User: The target is an eL8/eL30/eS12/Gadd45 ribosomal protein domain-containing protein from the Mycoplasma mycoides group. Its site combines a helical face with neighbouring loops. The binder is a nanobody, numbered sequentially rather than by an antibody scheme.

Target: MQKDKLLKAIGMAYTSNNLITGFRLLEEIKLKKVKFVILSSDMGLAQQKKYINKCLSRNIECVFNVLTKQELSKACGKDILVAIGLKDDNFIKLIKSNL

Starting nanobody: EVQLVESGGGVVQPGGSLRLSCAASGFTISNYVLYWYRQAAGIERELIASISTGGTAKYVDSVKGRFTISRDNSENTMYLQMNSLRAEDTGLYYCTALKIEGNLYFRVDAPEYWGQGTLVTVSS

Backbone model:
């Protein structure tokens, strides 16, 4: 895993409006409008598994043991982010290549 | 044949301890995130603990400090050490295994495996 490159790729997706965050993310997962999800490794266990189960039921791939809330938030220049989603194939490929 | 088999349940007095085992066969646990759930009568299953492929444990608040999850990949087995048991810990305990690709993400076409459960009764 190339963590600096991973965080840079997330930041690029954010600044290009390709990142789904916040309360919208659960709705976008439910509607199957995201293709890849990153959950923070330090979110609550029950909440994290709830997201995992929703991704499984919608056939959405998910990373959940790699980045903390603080790492995600730093990559996007925001207050604490718990989870993010992506729908652009090129950003998904870039992020996966750095995992 | 893929199986998860829980064992180590029994009857114990409040304040007592039990160690549960979850033995896997038909696959190796090294690429799996493992979970313990419990289910009291008339209640939906409750997730209580997880352990990552790298051995990082997480717990819900109701068991934190009392329960310890661990894994032994060489024995293909996960454990739950339960200390300071209370009446509300009574229930059927299940283990599950969720496959991930490498250490990073789960494949959408891989099933989550479940065991049959082992009964824990905490009563005086």
């Amino acid at each position: 895993m190339q963590k600096d490159k991973l965080l840079k790729a997330i930041g690029m997706a954010y600044t290009s409006n390709n990142l789904i965050t916040g309360f919208r993310l659960l709705e976008e997962i439910k509607l199957k409008k995201v293709k890849f999800v990153i959950l923070s490794s330090d979110m609550g266990l029950a909440q994290q598994k709830k997201y995992i189960n929703k991704c499984l039921s919608r056939n959405i791939e998910c990373v959940f043991n790699v980045l903390t809330k603080q790492e995600l938030s730093k990559a996007c220049g925001k207050d604490i982010l718990v989870a993010i989603g992506l729908k652009d194939d090129n950003f998904i490929k870039l992020i996966k290549s750095n995992l | 044949e893929v199986q998860l088999v829980e064992s180590g349940g029994g009857v114990v007095q409040p304040g007592g301890s039990l160690r549960l085992s979850c033995a896997a066969s038909g696959f190796t646990i090294s690429n799996y995130v493992l979970y313990w759930y419990r289910q009291a009568a008339g209640i939906e299953r409750e997730l209580i603990a997880s352990i990552s492929t790298g051995g990082t444990a997480k717990y819900v608040d109701s068991v934190k400090g009392r329960f310890t999850i661990s894994r032994d990949n060489s024995e293909n087995t996960m454990y739950l050490q339960m200390n300071s048991l209370r009446a509300e810990d009574t229930g059927l305990y299940y283990c599950t295994a969720l496959k991930i690709e490498g250490n990073l993400y789960f494949r959408v076409d891989a099933p989550e495996y479940w065991g049959q459960g082992t009964l824990v009764t905490v009563s005086s």

How do they meet?

Advisor: All structures and binding effects here are computed, not measured. The nanobody's CDR3 loop lies along target residues Asn59 to Val66, with binder Phe106 forming a backbone hydrogen bond to target Cys62. Binder Tyr35, Leu47 and Glu112 surround target Lys49, while binder Lys58 hydrogen-bonds to the target backbone at Ser41 and Met43. Each candidate carries substitutions in the nanobody and is compared with the template, the best design so far.

User: Does changing serine 52 to phenylalanine and tyrosine 105 to leucine leave predicted binding unchanged?

Advisor: No, predicted binding goes up, and this becomes the template. Ser52 only grazes target Asn65, whereas Phe52 rests against Phe64 and Asn65. Leu105 gives up the tyrosine's packing against target Glu61, Val63 and Lys96, and binder Phe106 leaves target Ile52 and Phe64. The new aromatic contact may outweigh those losses, though neither substitution is tested alone.

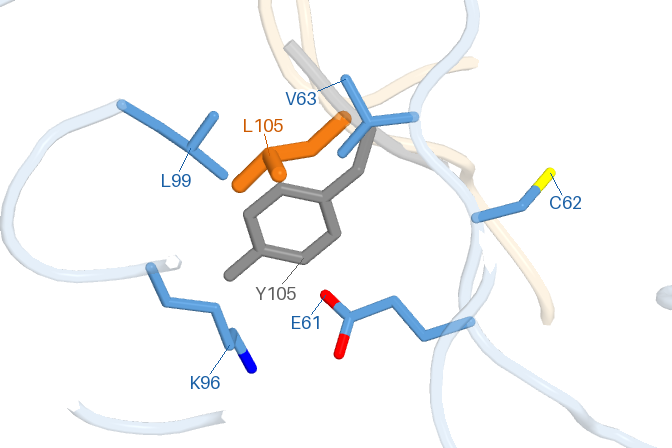
Tyrosine 105 (gray) to leucine (orange), with target Glu61, Val63 and Lys96 in blue. Dashes in these pictures mark polar contacts in a single prediction; some don't hold up in repeat predictions, and the text doesn't count them.

User: Which direction does binding move with serine 50 to threonine and leucine 98 to isoleucine?

Advisor: Sharply downward in the prediction, so the template stays. Thr50 sits more firmly against target Leu45, and Ile98 still meets target Leu56. Binder Tyr37 gains a hydrogen bond to target Lys49, but binder Lys58 loses target Met43 and Leu45. Both new side chains branch near the backbone, which may disturb their neighbours.

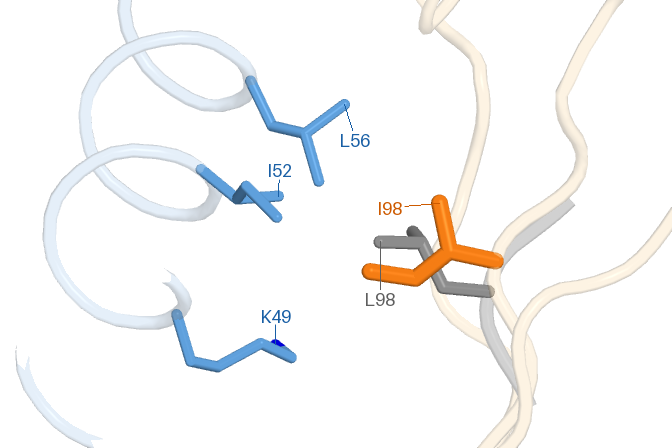
Leucine 98 to isoleucine, beside target Lys49, Ile52 and Leu56.

User: Determine whether binding rises after changing arginine 107 to proline and valine 108 to alanine.

Advisor: Yes, modelled binding rises, and both are kept. Arg107 merely brushes target Leu56, while Pro107 nestles against Leu56, Asn59, Ile60 and Glu61. Position 108 stays peripheral, and binder Leu98 loses target Leu56. Proline plausibly helps by filling this patch and stiffening the loop.

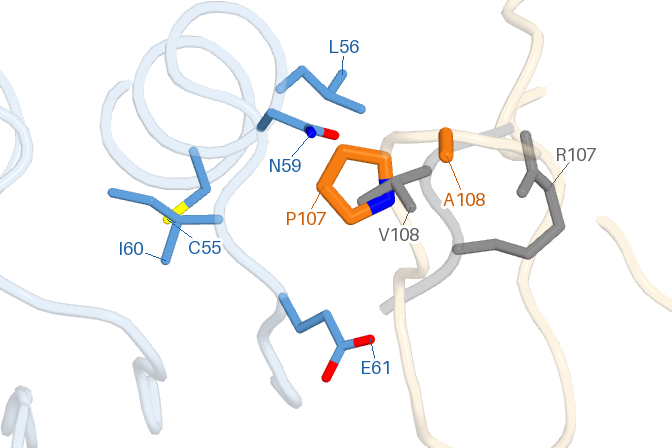
Arginine 107 to proline and valine 108 to alanine near target Leu56 and Asn59, with the old binder overlaid on the new pose.

User: Predict how affinity shifts with phenylalanine 52 to asparagine and leucine 105 to tyrosine.

Advisor: Downward; predicted affinity drops, and neither is kept. Asn52 only skims target Phe64 and Asn65. In this template it is Leu105 that holds the backbone bond to target Cys62. Tyr105 retains it but trades target Leu56 for Ile52 and Phe64, and binder Leu98 replaces Pro107 against Leu56. Losing the ring at 52 is a possible cause.

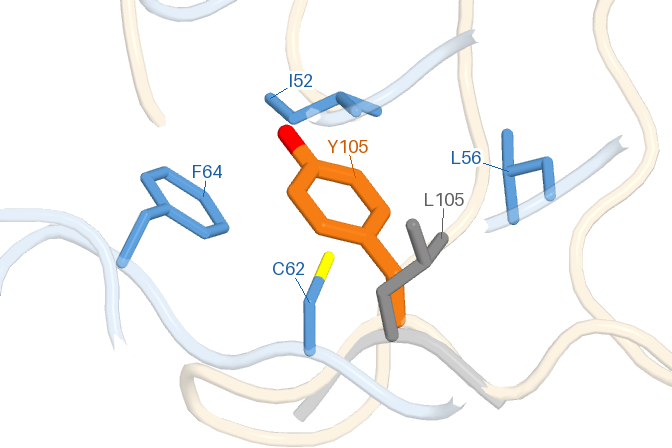
Leucine 105 to tyrosine, among target Ile52, Leu56, Cys62 and Phe64.

User: What would you expect from tyrosine 59 to methionine and leucine 105 to phenylalanine?

Advisor: Expect much weaker binding, so the template stands. Met59 loses the tyrosine's light touch on target Leu45. Phe105 keeps the backbone bond while exchanging target Leu56 for Ile52 and Phe64. These modest changes do not explain so large a drop.

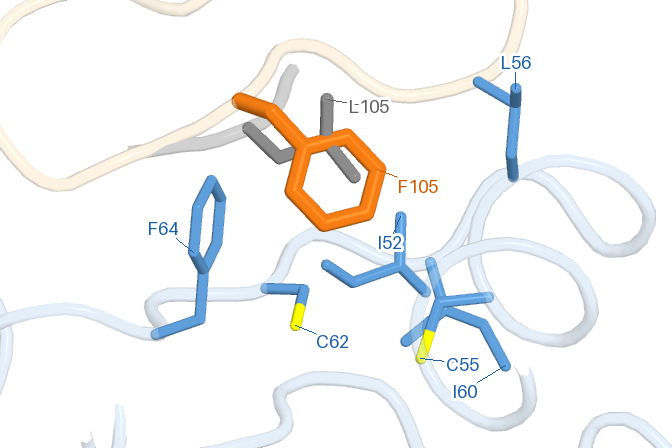
Leucine 105 to phenylalanine, near target Ile52, Leu56, Cys62 and Phe64.

User: Does changing proline 107 to isoleucine and glutamate 112 to aspartate leave binding unchanged?

Advisor: No, computed binding goes far down, and the candidate is dropped. It has no reliable pose, so its contacts are unknown. Isoleucine removes proline's backbone constraint, and the shorter aspartate may struggle to keep Glu112's salt bridge to target Lys49.

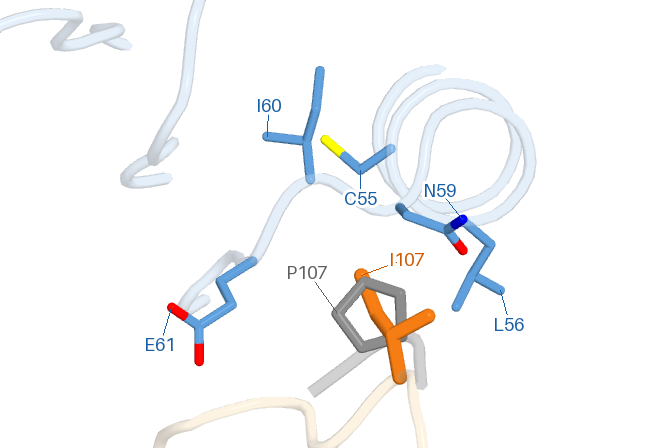
Proline 107 to isoleucine, beside target Leu56, Asn59, Ile60 and Glu61.

User: Which direction does binding move with leucine 104 to tyrosine and phenylalanine 106 to arginine?

Advisor: Upward in the prediction, making this the template. Leu104 contacts target Phe36, Cys62 and Val63; Tyr104 spans Phe36, Glu61, Val63 and Leu99. Phe106 simply leans on target Glu61, whereas Arg106 adds a salt bridge, a natural match for that acid. Binder Asn103 gains a backbone bond to target Phe64 as binder Val33 leaves it, and binder Phe52 and Leu98 pick up target Gln48 and Leu56, respectively. The credit belongs to the pair.

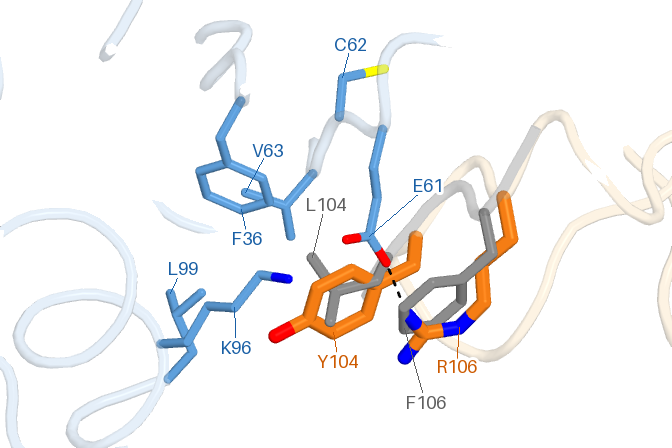
Leucine 104 to tyrosine and phenylalanine 106 to arginine, with target Phe36, Glu61, Val63 and Leu99.

User: Determine whether binding rises after changing tyrosine 35 to glycine and leucine 105 to glutamine.

Advisor: No, predicted binding falls steeply, and the template is retained. The candidate cannot be placed with confidence. Glycine removes the ring lying against target Lys49, and glutamine puts a polar amide where leucine meets the nonpolar target residues Ile52, Leu56 and Cys62. Either could be costly.

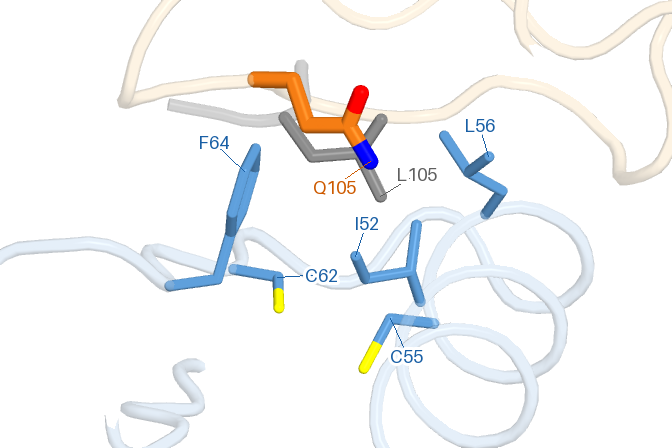
Leucine 105 to glutamine, near target Ile52, Leu56 and Cys62.

User: Predict how affinity shifts with tyrosine 35 to glutamine and glutamate 112 to glutamine.

Advisor: Downward; modelled affinity drops greatly, so both are discarded. No dependable pose emerges. In the template, Tyr35 lies against target Lys49 and Glu112 pairs with its charge. Removing both ring and charge probably leaves that lysine poorly accommodated.

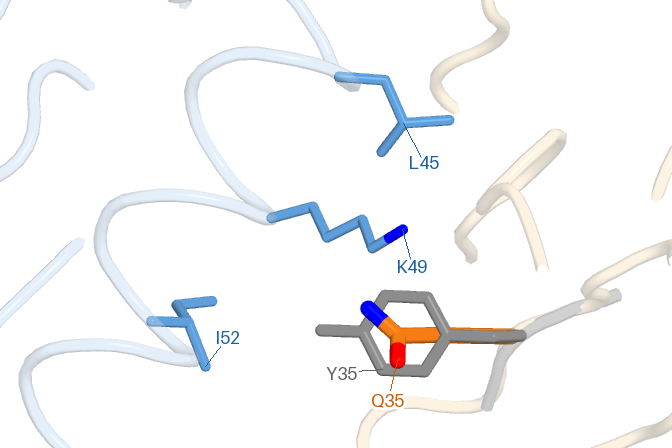
Tyrosine 35 to glutamine, beside target Leu45, Lys49 and Ile52.

User: What would you expect from tyrosine 59 to threonine and leucine 105 to asparagine?

Advisor: Expect far weaker binding, with no change of template. Thr59 has no stable contact, and Asn105 leaves leucine's hydrophobic patch to hydrogen-bond with the backbone of target Asn65. Binder Asn103 loses its bond to target Phe64, binder Tyr104 loses target Phe36 and Glu61, and binder Pro107 reaches target Cys62 and Phe64. This suggests that CDR3 slides out of register.

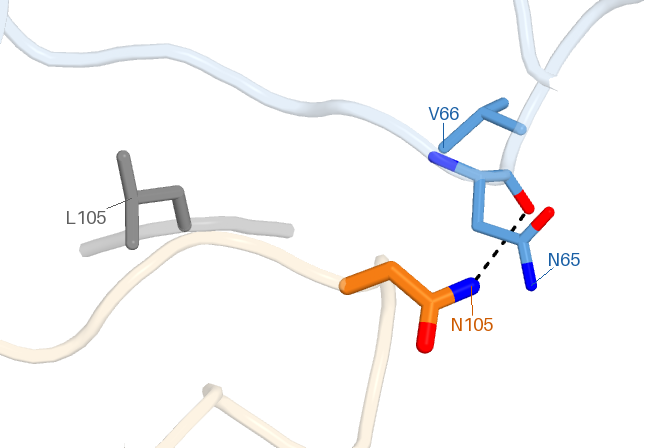
Leucine 105 to asparagine near target Asn65 and Val66, with the old binder overlaid on the new pose.

User: Does changing serine 50 to tyrosine and tyrosine 104 to aspartate leave binding unchanged?

Advisor: No, predicted binding goes down heavily, and neither carries forward. With the pose uncertain, any reason is tentative. Tyrosine may crowd the space where Ser50 grazes target Leu45, while Asp104 would bring a negative charge to a largely hydrophobic surface beside target Glu61.

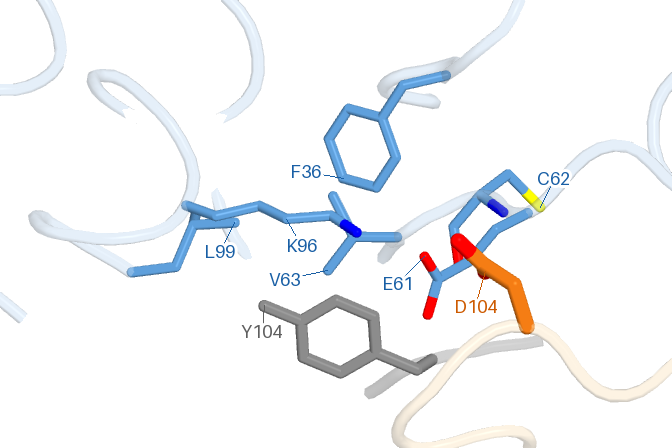
Tyrosine 104 to aspartate, overlaid on the template's pose, with target Phe36, Glu61, Val63 and Leu99.

User: Which direction does binding move with tyrosine 59 to glutamate and proline 107 to serine?

Advisor: Far downward, as computed, so the template holds. Glu59 makes no lasting contact, and Ser107 only brushes target Leu56 and Asn59, where proline fits closely. Binder Ser50 and Val60 settle against target Leu45, but binder Lys58 loses both it and target Met43. Looser CDR3 packing and a disturbed CDR2 may both contribute.

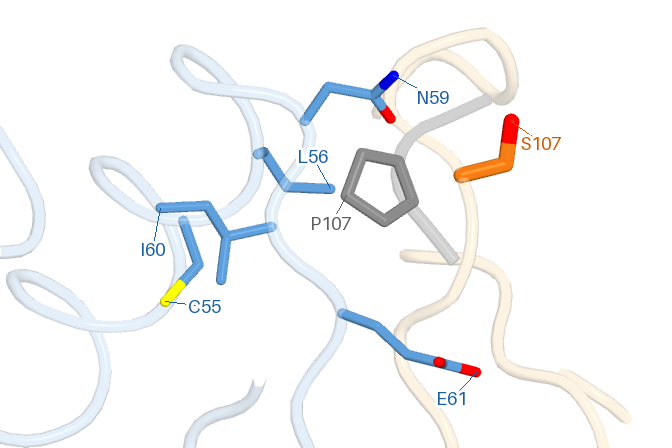
Proline 107 to serine, near target Leu56, Asn59, Ile60 and Glu61.

User: Determine whether binding rises after changing lysine 58 to valine and leucine 105 to isoleucine.

Advisor: No, modelled binding falls a long way, and the candidate is set aside. Valine cannot reproduce lysine's hydrogen bonds to target Ser41 and Met43, and meets target Lys49 and Lys50 in a shifted pose. Binder Tyr35 and Leu47 move from target Lys49 to Asn53. Ile105 keeps the backbone bond and similar packing, so suspicion falls mainly on position 58.

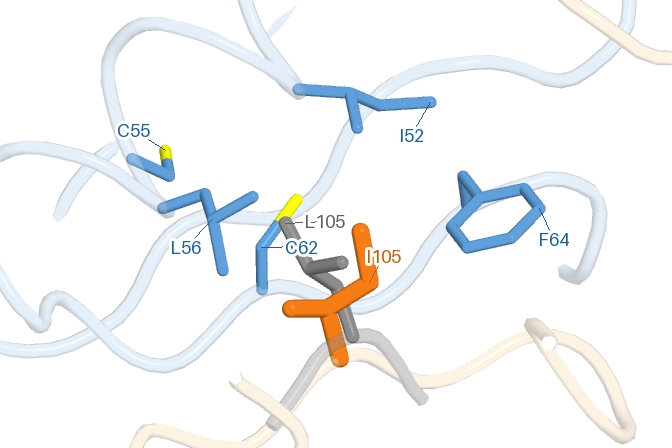
Leucine 105 to isoleucine, among target Ile52, Leu56, Cys62 and Phe64.

User: Predict how affinity shifts with tyrosine 35 to tryptophan and leucine 105 to phenylalanine.

Advisor: Downward; predicted affinity drops, leaving the template in place. Trp35 still rests on target Lys49, and Phe105 keeps leucine's contacts while adding target Phe64. The contacts do not account for the decline, though the larger rings may fit less comfortably.

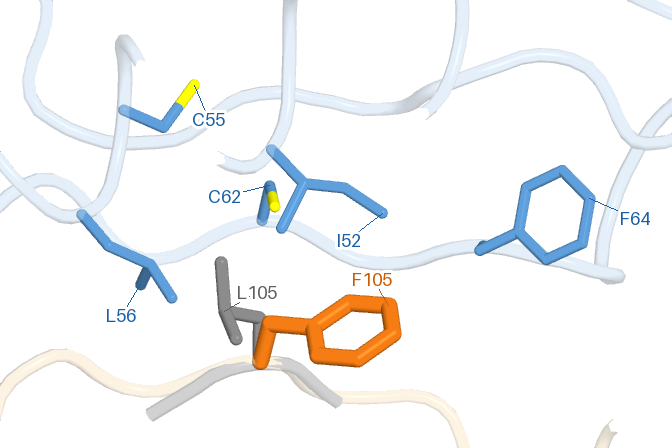
Leucine 105 to phenylalanine, beside target Ile52, Leu56, Cys62 and Phe64.

User: What would you expect from tyrosine 104 to leucine and leucine 105 to isoleucine?

Advisor: Expect roughly unchanged binding, so the template remains. Leu104 holds target Phe36 and Val63 but not Glu61 or Leu99, while Ile105 keeps leucine's contacts and adds target Phe64. Binder Asn103 loses its backbone bond there as binder Val33 regains contact. Gains and losses may cancel, and isoleucine's acceptability here further implicates the earlier loss of Lys58.

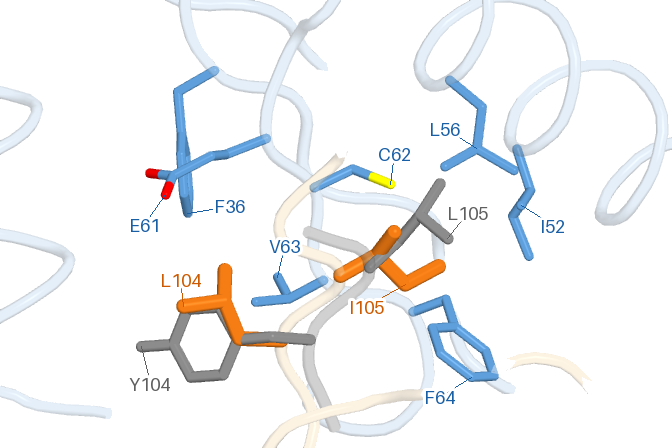
Tyrosine 104 to leucine and leucine 105 to isoleucine, with target Phe36, Ile52, Leu56 and Val63.

User: Does changing lysine 58 to phenylalanine and leucine 105 to tyrosine leave binding unchanged?

Advisor: No, computed binding goes down sharply, and both are rejected. There is no trustworthy pose to inspect. Phenylalanine lacks the amino group that lysine offers the target backbone, and tyrosine may be too bulky for leucine's place.

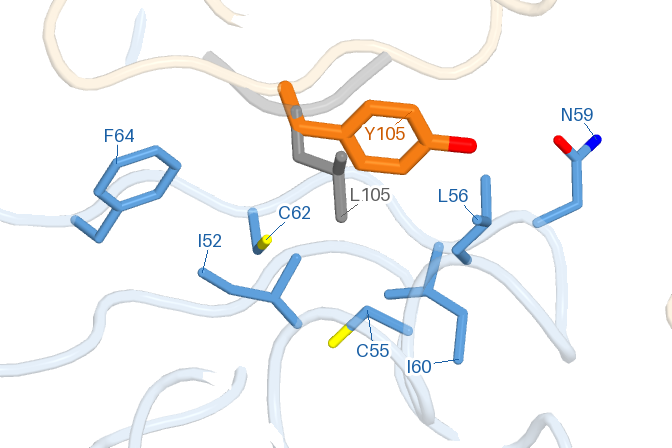
Leucine 105 to tyrosine, near target Ile52, Leu56, Cys62 and Phe64.

User: Which direction does binding move with asparagine 103 to glycine and leucine 105 to tyrosine?

Advisor: Steeply downward in the prediction, so neither is adopted. Gly103 loses steady contact, and Tyr105 takes over its backbone bond to target Phe64, abandoning Ile52, Leu56 and Cys62. Binder Phe52 and Leu98 also lose target Gln48 and Leu56, respectively. Extra flexibility combined with a larger ring may let the loop slip.

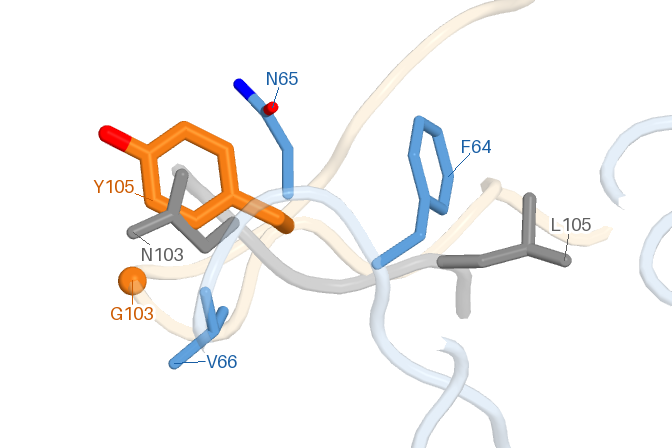
Asparagine 103 to glycine and leucine 105 to tyrosine near target Phe64, Asn65 and Val66, with the old binder overlaid on the new pose.

User: Determine whether binding rises after changing tyrosine 104 to aspartate and arginine 106 to lysine.

Advisor: No, predicted binding falls greatly, and the template stays. The pose is unresolved. Lysine preserves the positive charge that pairs with target Glu61, so aspartate is the likelier problem: it removes the ring lying on target Phe36, Val63 and Leu99, and could repel Glu61.

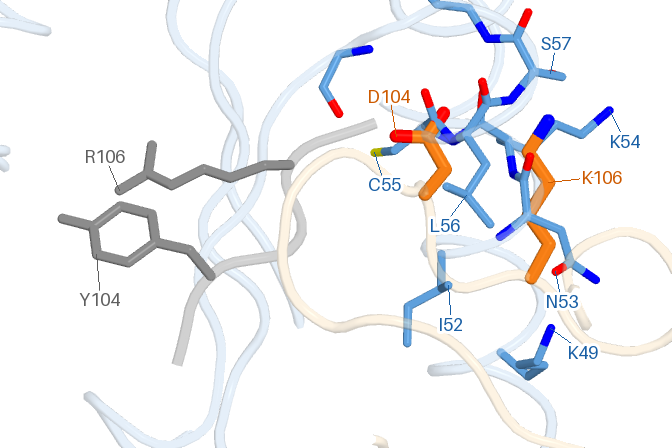
Tyrosine 104 to aspartate and arginine 106 to lysine, overlaid on the template's pose, with target Lys49, Ile52, Asn53 and Leu56.

User: Which design ranks highest overall?

Advisor: The one combining serine 52 to phenylalanine, leucine 104 to tyrosine, tyrosine 105 to leucine, phenylalanine 106 to arginine, arginine 107 to proline and valine 108 to alanine. Its predicted binding is far better than the start's, and its interface is modelled with confidence.

Sequence: EVQLVESGGGVVQPGGSLRLSCAASGFTISNYVLYWYRQAAGIERELIASIFTGGTAKYVDSVKGRFTISRDNSENTMYLQMNSLRAEDTGLYYCTALKIEGNYLRPADAPEYWGQGTLVTVSS

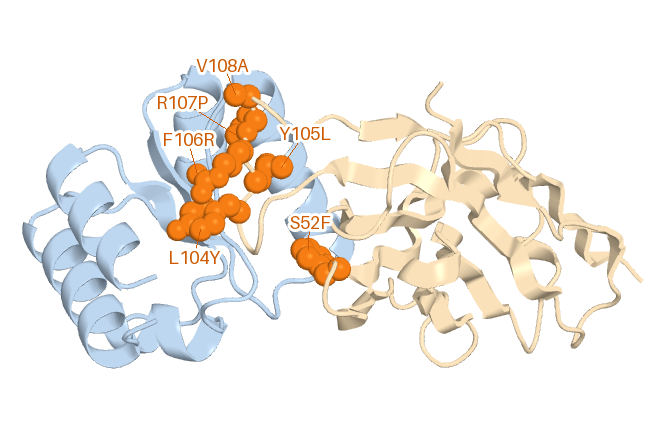
The whole complex, with the target pale blue, the binder pale orange and side chains that differ from the start as orange spheres.

User: What does this target want from a binder?

Advisor: The predictions favor a CDR3 that pairs backbone to backbone with target Cys62 and Phe64, here through binder positions 105 and 103. Along it, they favor tyrosine or leucine at 104 against target Phe36 and Val63, leucine or isoleucine at 105 against target Ile52 and Leu56, arginine at 106 beside target Glu61, and proline at 107. Elsewhere they favor phenylalanine at 52 on target Phe64, lysine at 58 reaching the target backbone, and binder Tyr35 and Glu112 around target Lys49.

They disfavor aspartate at 104, polar or aromatic side chains at 105, and glycine at 103. Every candidate replacing binder Ser50 or Tyr59 also fares much worse, despite their slight contacts. Because all substitutions come in pairs, these preferences for individual positions remain inferences.